The target was the sensory transduction protein regX3 from Planctomycetia, in a sequence that may represent a single domain.

Target sequence: MTHILVAEDSFALANLLDFVLKSAGFEVDLRRTGGAALKAGMERSYDLILLDQQMPLLTGVGVIEALRTDGPNQSTPIFLCTAKTHELDLEDIQGRLAVTDIFHKPFSPKNLVERLKTAIPVAANG

Starting nanobody (VHH), numbered sequentially along the chain: QVQLQESGGGLVQAGGSLRLSCAASGNTSNIYLMGWYRQAPGKERELVASITTDGRTLYADSVKGRFTISRDNAKNTVYLQMNSLKPEDTAVYYCAAIEVRRTPDGFLLDGVKQYWGQGTQVTVSS

Predicted complex (target, then binder):
Amino acid sequence: MTHILVAEDSFALANLLDFVLKSAGFEVDLRRTGGAALKAGMERSYDLILLDQQMPLLTGVGVIEALRTDGPNQSTPIFLCTAKTHELDLEDIQGRLAVTDIFHKPFSPKNLVERLKTAIPVAANG
Amino acid sequence: QVQLQESGGGLVQAGGSLRLSCAASGNTSNIYLMGWYRQAPGKERELVASITTDGRTLYADSVKGRFTISRDNAKNTVYLQMNSLKPEDTAVYYCAAIEVRRTPDGFLLDGVKQYWGQGTQVTVSS
Repeated sequence: MTHILVAEDSFALANLLDFVLKSAGFEVDLRRTGGAALKAGMERSYDLILLDQQMPLLTGVGVIEALRTDGPNQSTPIFLCTAKTHELDLEDIQGRLAVTDIFHKPFSPKNLVERLKTAIPVAANG
Repeated sequence: QVQLQESGGGLVQAGGSLRLSCAASGNTSNIYLMGWYRQAPGKERELVASITTDGRTLYADSVKGRFTISRDNAKNTVYLQMNSLKPEDTAVYYCAAIEVRRTPDGFLLDGVKQYWGQGTQVTVSS
């Protein structure tokens, strides 16, 4: 029902996230690069987008900037995951880019699923 | 480190069955998820089936109802029973294991490692 776009360049983490989120009842589109995630986010809308910040070539923030400018995800809830929050301008990211939440690594699967469910509007069964 | 050894591949006619095995050895105490991926020539590696240490499973849509993943925790071995095989199932099948970093509250999504076996060929003739 609920459809999530996930961008994560690590094979191991991407596969674990896929399992965790699908087991929690989400539909998941998994992309391993920022470019592939941007393409997916331009082609259709999602209920939430989960992006790792540290991706080669196109970072999570870079994807968000593009998605907020054009396409069907200009207002979609976005979670940004990072281990290096000190490298980010949090006021700009949360204000200008309207990022819904910034996850600081390390974090647990239980915490992730709980926060995703809280941020996604209660869906009519549809 | 974790080592994975696959066995059970081979040549089989369409409609036939094969059973793959993957034994994990080494420091296996932090393995959370094991499973099978496959890669046909010229295609990307794709998930086939995965199973947690407590028996929760996930299957690719293309194999649901035909393939069954199971595990023997005492032997640190997972099995893939493949029934009703089709030519499109022809691929190299890779065992994979995902090691997590555990904490008292569960496990963390950083520090995740994935190990691969060397692969075993499955060929389904028409």

The site combined a helical surface, including target F11, A12, L13, N15, L16, F19, V20, K22 and S23, with the loop P106–S108 and the adjoining helical P109. Every structure and binding outcome described here was computed by a predictive model, not measured. Each variant was built on the current lead, initially the starting nanobody.

The first variant combined L108→Y and D110→L in CDR3. Binder L108 had grazed target P106, F107 and S108, while D110 rested against P106. Predicted affinity decreased sharply, and no reliable pose emerged. A bulkier ring or the loss of a charge may have disturbed the loop, but the two effects could not be separated.

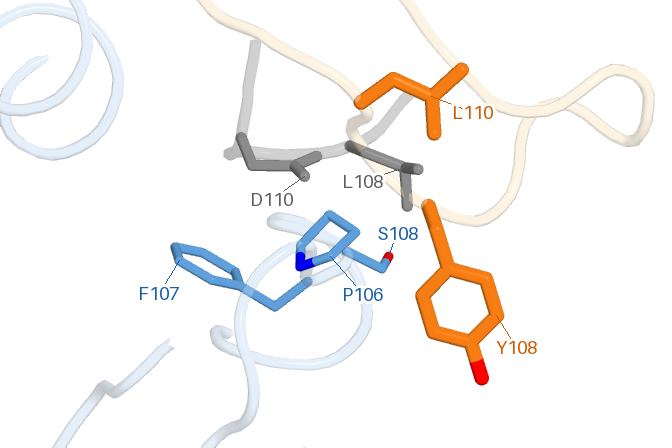
L108→Y and D110→L beside target P106, F107 and S108, with old side chains gray, new ones orange and target residues blue. In every panel, a dashed line is a polar contact in that particular model; only those that persist from model to model count as bonds in the text.

L109→E altered a CDR3 leucine that contacted target L13, L16, F107, S108 and P109 and shared a backbone hydrogen bond with target F107. This single change was predicted to impair binding severely, leaving the pose uncertain. Burying a carboxylate among these mostly nonpolar residues was probably too costly.

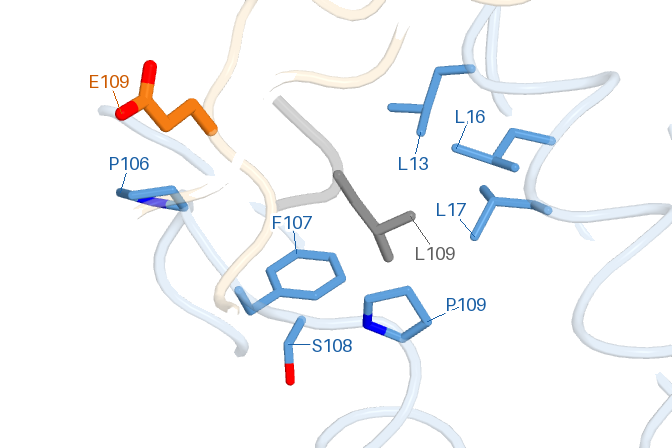
L109→E, overlaid on the earlier pose, among target L13, L16, F107 and P109.

Y32→I in CDR1 was paired with L58→D in CDR2. The tyrosine had touched target L16, and the leucine target F19 and K22. A large decrease in predicted affinity followed, without a dependable pose. Although aspartate could in principle pair with K22, lost hydrophobic packing at either position may have mattered more.

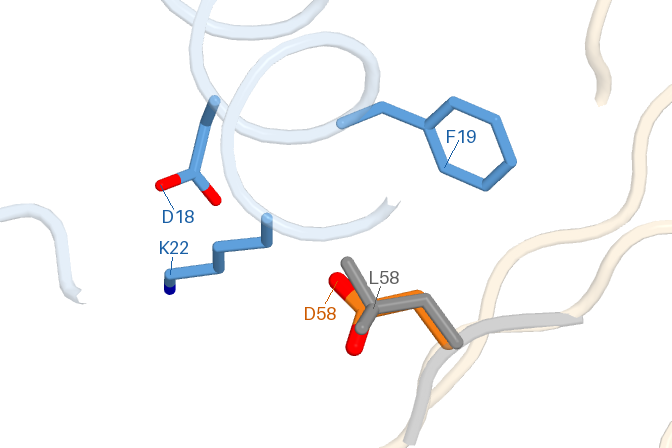
L58→D, overlaid on the earlier pose, near target D18, F19 and K22.

I98→L and L108→K changed a CDR3 isoleucine lying against target N15 and L16, and the leucine skimming the target loop. The pair was predicted to impair binding. With no trustworthy pose, it remained unclear whether altered branching or the added charge was responsible.

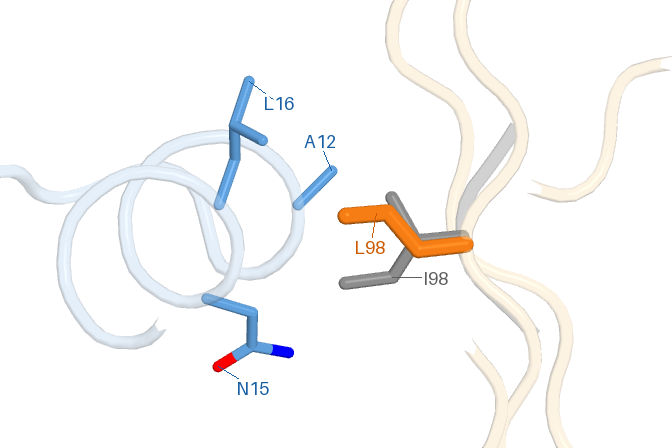
I98→L beside target A12, N15 and L16.

The next variant carried T52→S in CDR2 and F107→I in CDR3. Binder T52 had contacted target F19, and binder F107 target L16 and P109. Predicted affinity increased, and this became the current lead. S52 retained the F19 contact, whereas I107 only brushed target P106, F107 and P109. Binder S50 now met target F19 and R56 hydrogen-bonded to target S23, although framework Y37 lost its packing against target N15. The smaller side chains may have let CDR2 settle more closely on the helix.

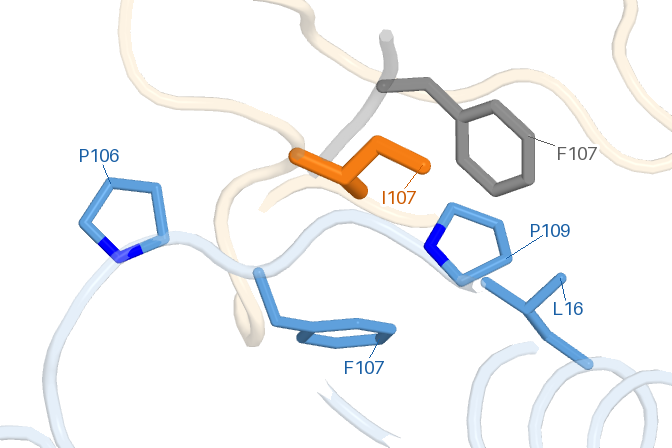
Binder F107→I near target L16, P106, F107 and P109.

On this background, I107→M was combined with Q114→W in CDR3. The isoleucine made only glancing contacts, while the glutamine touched target A12 and hydrogen-bonded to N15. Predicted affinity decreased greatly, and the nanobody could not be placed with confidence. An indole may have been too large for the glutamine's polar niche, though methionine could also have contributed.

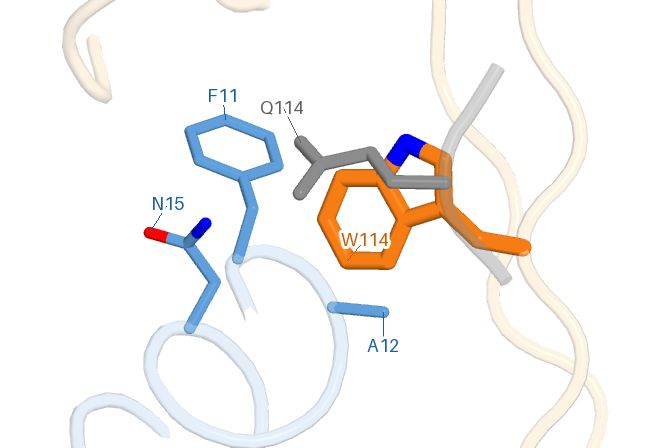
Q114→W beside target F11, A12 and N15.

L33→F in CDR1 and L108→G replaced leucines resting on target F19 and P106, respectively. Together they were predicted to impair binding strongly, and no clear pose resulted. Crowding beside F19 and a more flexible CDR3 were both plausible causes.

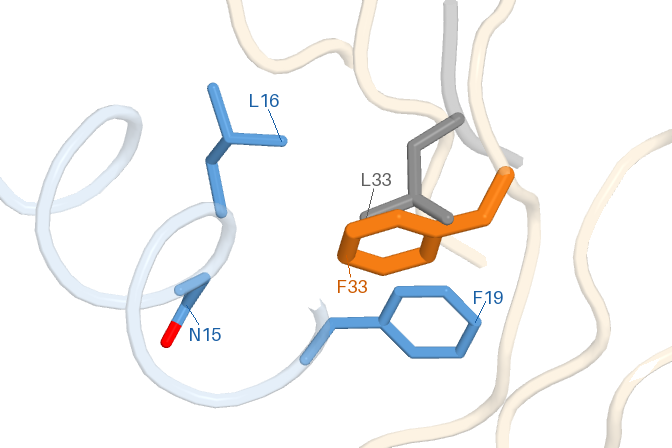
L33→F near target N15, L16 and F19.

L33→M and S52→I changed two residues that both lay against target F19. The decrease in predicted affinity was large. Both replacements still reached F19, but binder I98 lost contact with target N15, and V112 with target L16. Longer or bulkier groups around F19 may have shifted the helix away from CDR3.

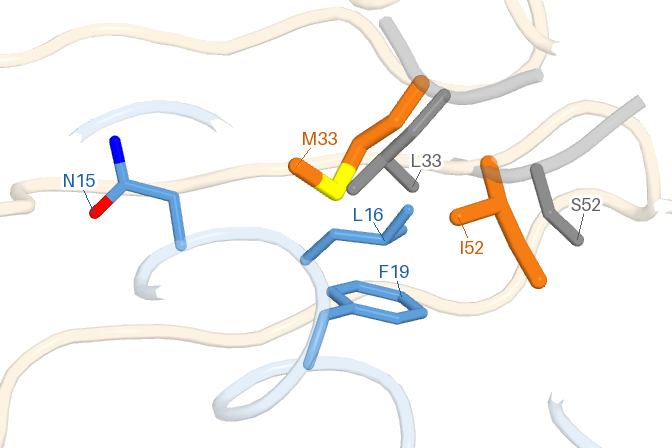
L33→M and S52→I with target N15, L16 and F19.

R56→I in CDR2 accompanied I98→Y. The arginine had contacted target F19 and hydrogen-bonded to S23, and the isoleucine had touched target N15 and L16. This variant was predicted to improve binding, and both changes entered the current lead. I56 kept the F19 contact, while Y98 lay across target A12, N15 and L16 and hydrogen-bonded to N15, which lost its bond to binder Q114. Binder L33 also gained target L16, and L108 gained target F107 and S108. Tyrosine plausibly suited this mixed surface by offering both a ring and a polar group, although its contribution was not isolated.

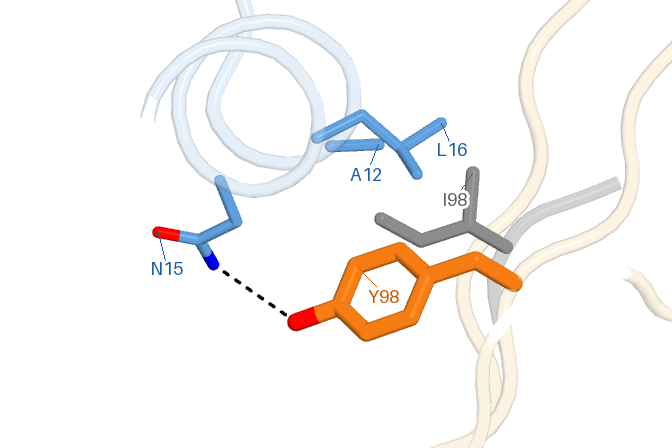
I98→Y beside target A12, N15 and L16.

Y32→W enlarged a residue that by then only grazed target L16 and F19. Predicted affinity increased, making this variant the current lead. W32 packed against target L16, F19 and V20, and binder Q114 regained its hydrogen bond to target N15. The broader indole probably covered a hydrophobic patch that tyrosine had scarcely reached.

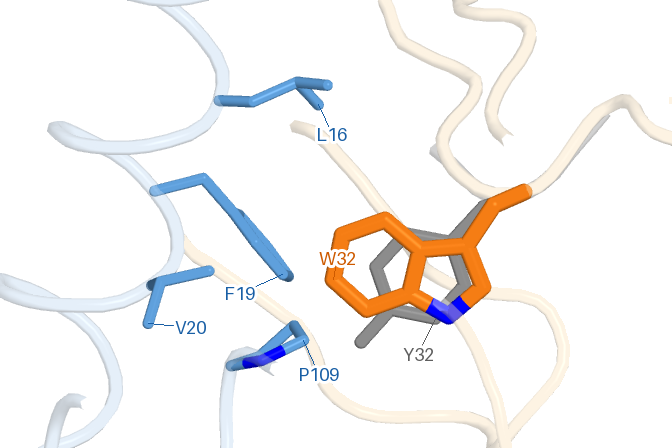
Y32→W with target L16, F19, V20 and P109.

L33→Y and S50→Y were then introduced together. The leucine had contacted target L16 and F19, and the serine F19. Predicted affinity decreased steeply, with no credible pose. There was probably too little room around F19 for one or both rings.

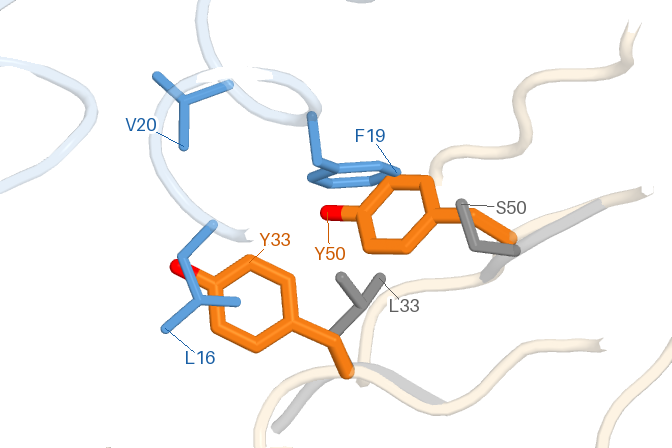
L33→Y and S50→Y, overlaid on the earlier pose, near target L16, F19 and V20.

S52→G and L58→I altered two CDR2 neighbours of target F19, the leucine also touching target K22. The combination was predicted to impair binding substantially. I58 kept both contacts, but G52 hardly reached F19. Binder W32 gained target P109, while binder L109 lost target L13. This suggested a shifted fit, although such modest differences did not fully explain the size of the loss.

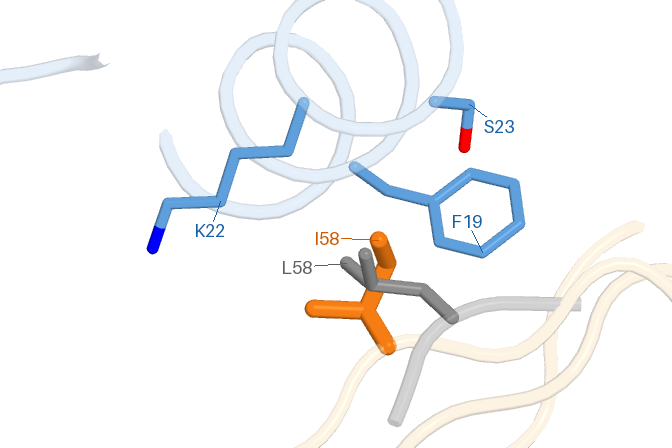
L58→I beside target F19, K22 and S23.

The reversion W32→Y was combined with V112→A in CDR3. The tryptophan had covered target L16, F19 and V20, and the valine target A12, L13 and L16. Predicted affinity decreased. Y32 retained only F19, and A112 made faint contact with A12 and L16. Binder L109 lost target L13 and Q114 lost its bond to target N15, although D110 gained target K105. Both smaller side chains probably left the helix less well covered.

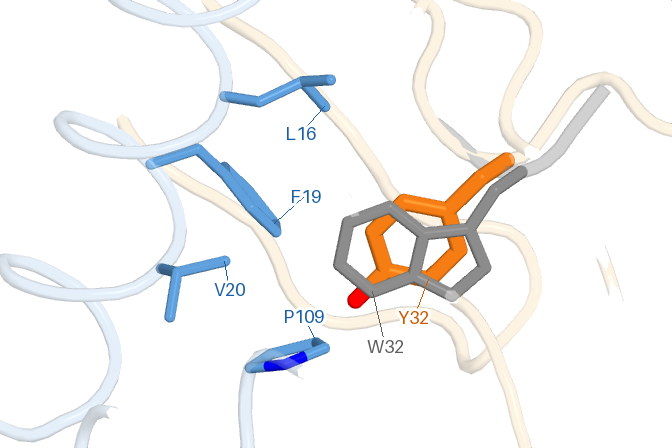
W32→Y near target L16, F19, V20 and P109.

Y98→R replaced the tyrosine that lay against target N15 and L16 and hydrogen-bonded to N15. On its own, it was predicted to impair binding severely, and the pose became unreliable. Arginine can donate hydrogen bonds, but its charge and flexibility probably suited this partly nonpolar surface poorly.

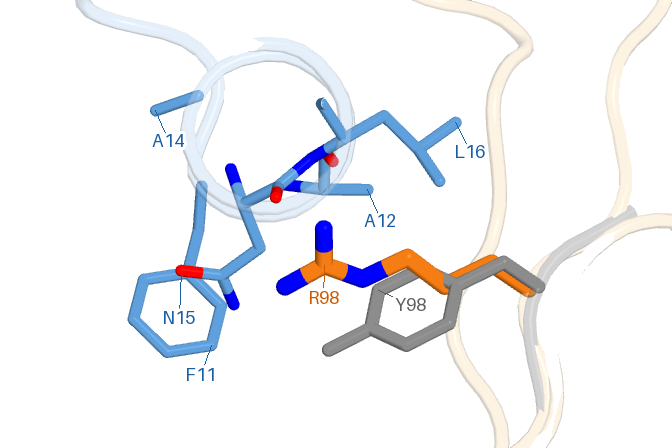
Y98→R, overlaid on the earlier pose, beside target A12, N15 and L16.

L58→N came with the reversion I107→F. The leucine had contacted target F19 and K22, and the isoleucine target P109. A large decrease in predicted affinity resulted. Both new residues kept those partners, and binder Y37 regained target N15, but binder L109 lost target L13. A polar amide beside F19, or a ring displacing CDR3, might have been responsible.

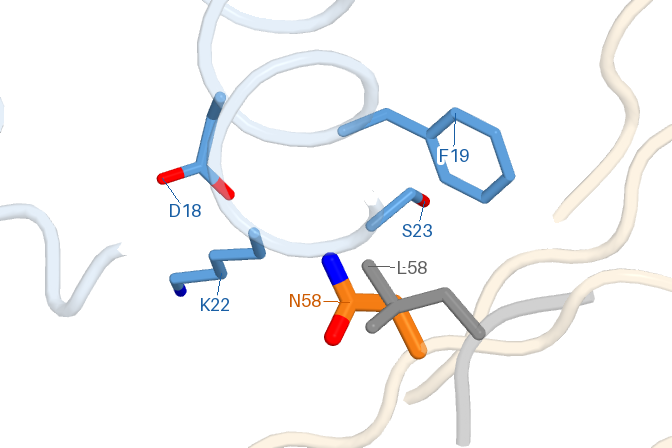
L58→N near target D18, F19, K22 and S23.

L33→I was paired with Q114→W. The leucine had rested on target L16 and F19, while the glutamine touched target F11 and hydrogen-bonded to N15. Predicted affinity decreased markedly, and no pose was well defined. Both variants containing W114 had now fared poorly, consistent with a preference for glutamine, but neither tested that change alone.

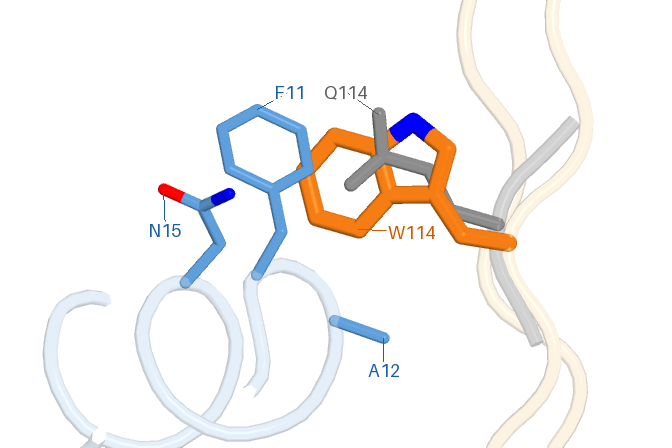
Q114→W with target F11, A12 and N15.

The best design overall was the lead established by Y32→W, which also carried T52→S, R56→I, I98→Y and F107→I. Its predicted affinity was far higher than that of the starting nanobody, and its interface was modelled with confidence.

Final sequence: QVQLQESGGGLVQAGGSLRLSCAASGNTSNIWLMGWYRQAPGKERELVASISTDGITLYADSVKGRFTISRDNAKNTVYLQMNSLKPEDTAVYYCAAYEVRRTPDGILLDGVKQYWGQGTQVTVSS

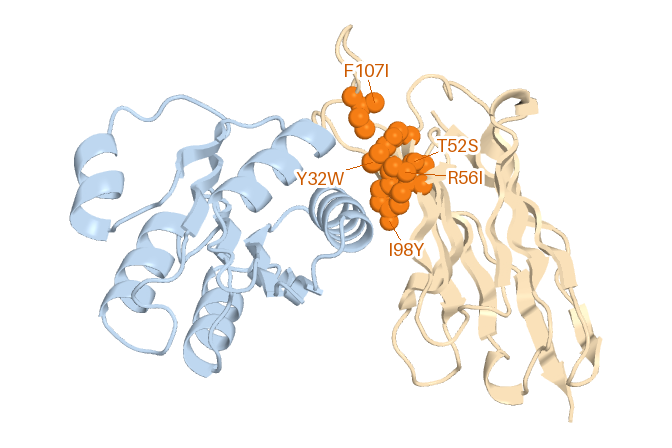
The final complex, with the target pale blue, the binder pale orange and side chains differing from the start as orange spheres.

Taken together, the predictions favored close hydrophobic coverage of target L16, F19 and V20. Tryptophan at binder position 32 spanned all three, while aliphatic L33, I56 and L58 and small S50 and S52 surrounded F19. Target N15 was best served by neutral hydrogen-bonding partners, binder Y98 and Q114, with V112 covering target A12, L13 and L16 and framework W116 meeting target F11. Binder L109 bridged target L13 and P109 and bonded through its backbone to target F107, flanked by I107, L108 and D110.

The clearest things to avoid, each tested alone, were the charged residues glutamate at binder position 109 and arginine at 98. Less certainly, because the changes came in pairs, the predictions disfavored replacing L33, L58 or L108, adding bulk at 50, 52, 107 or 114, and trimming S52 or V112.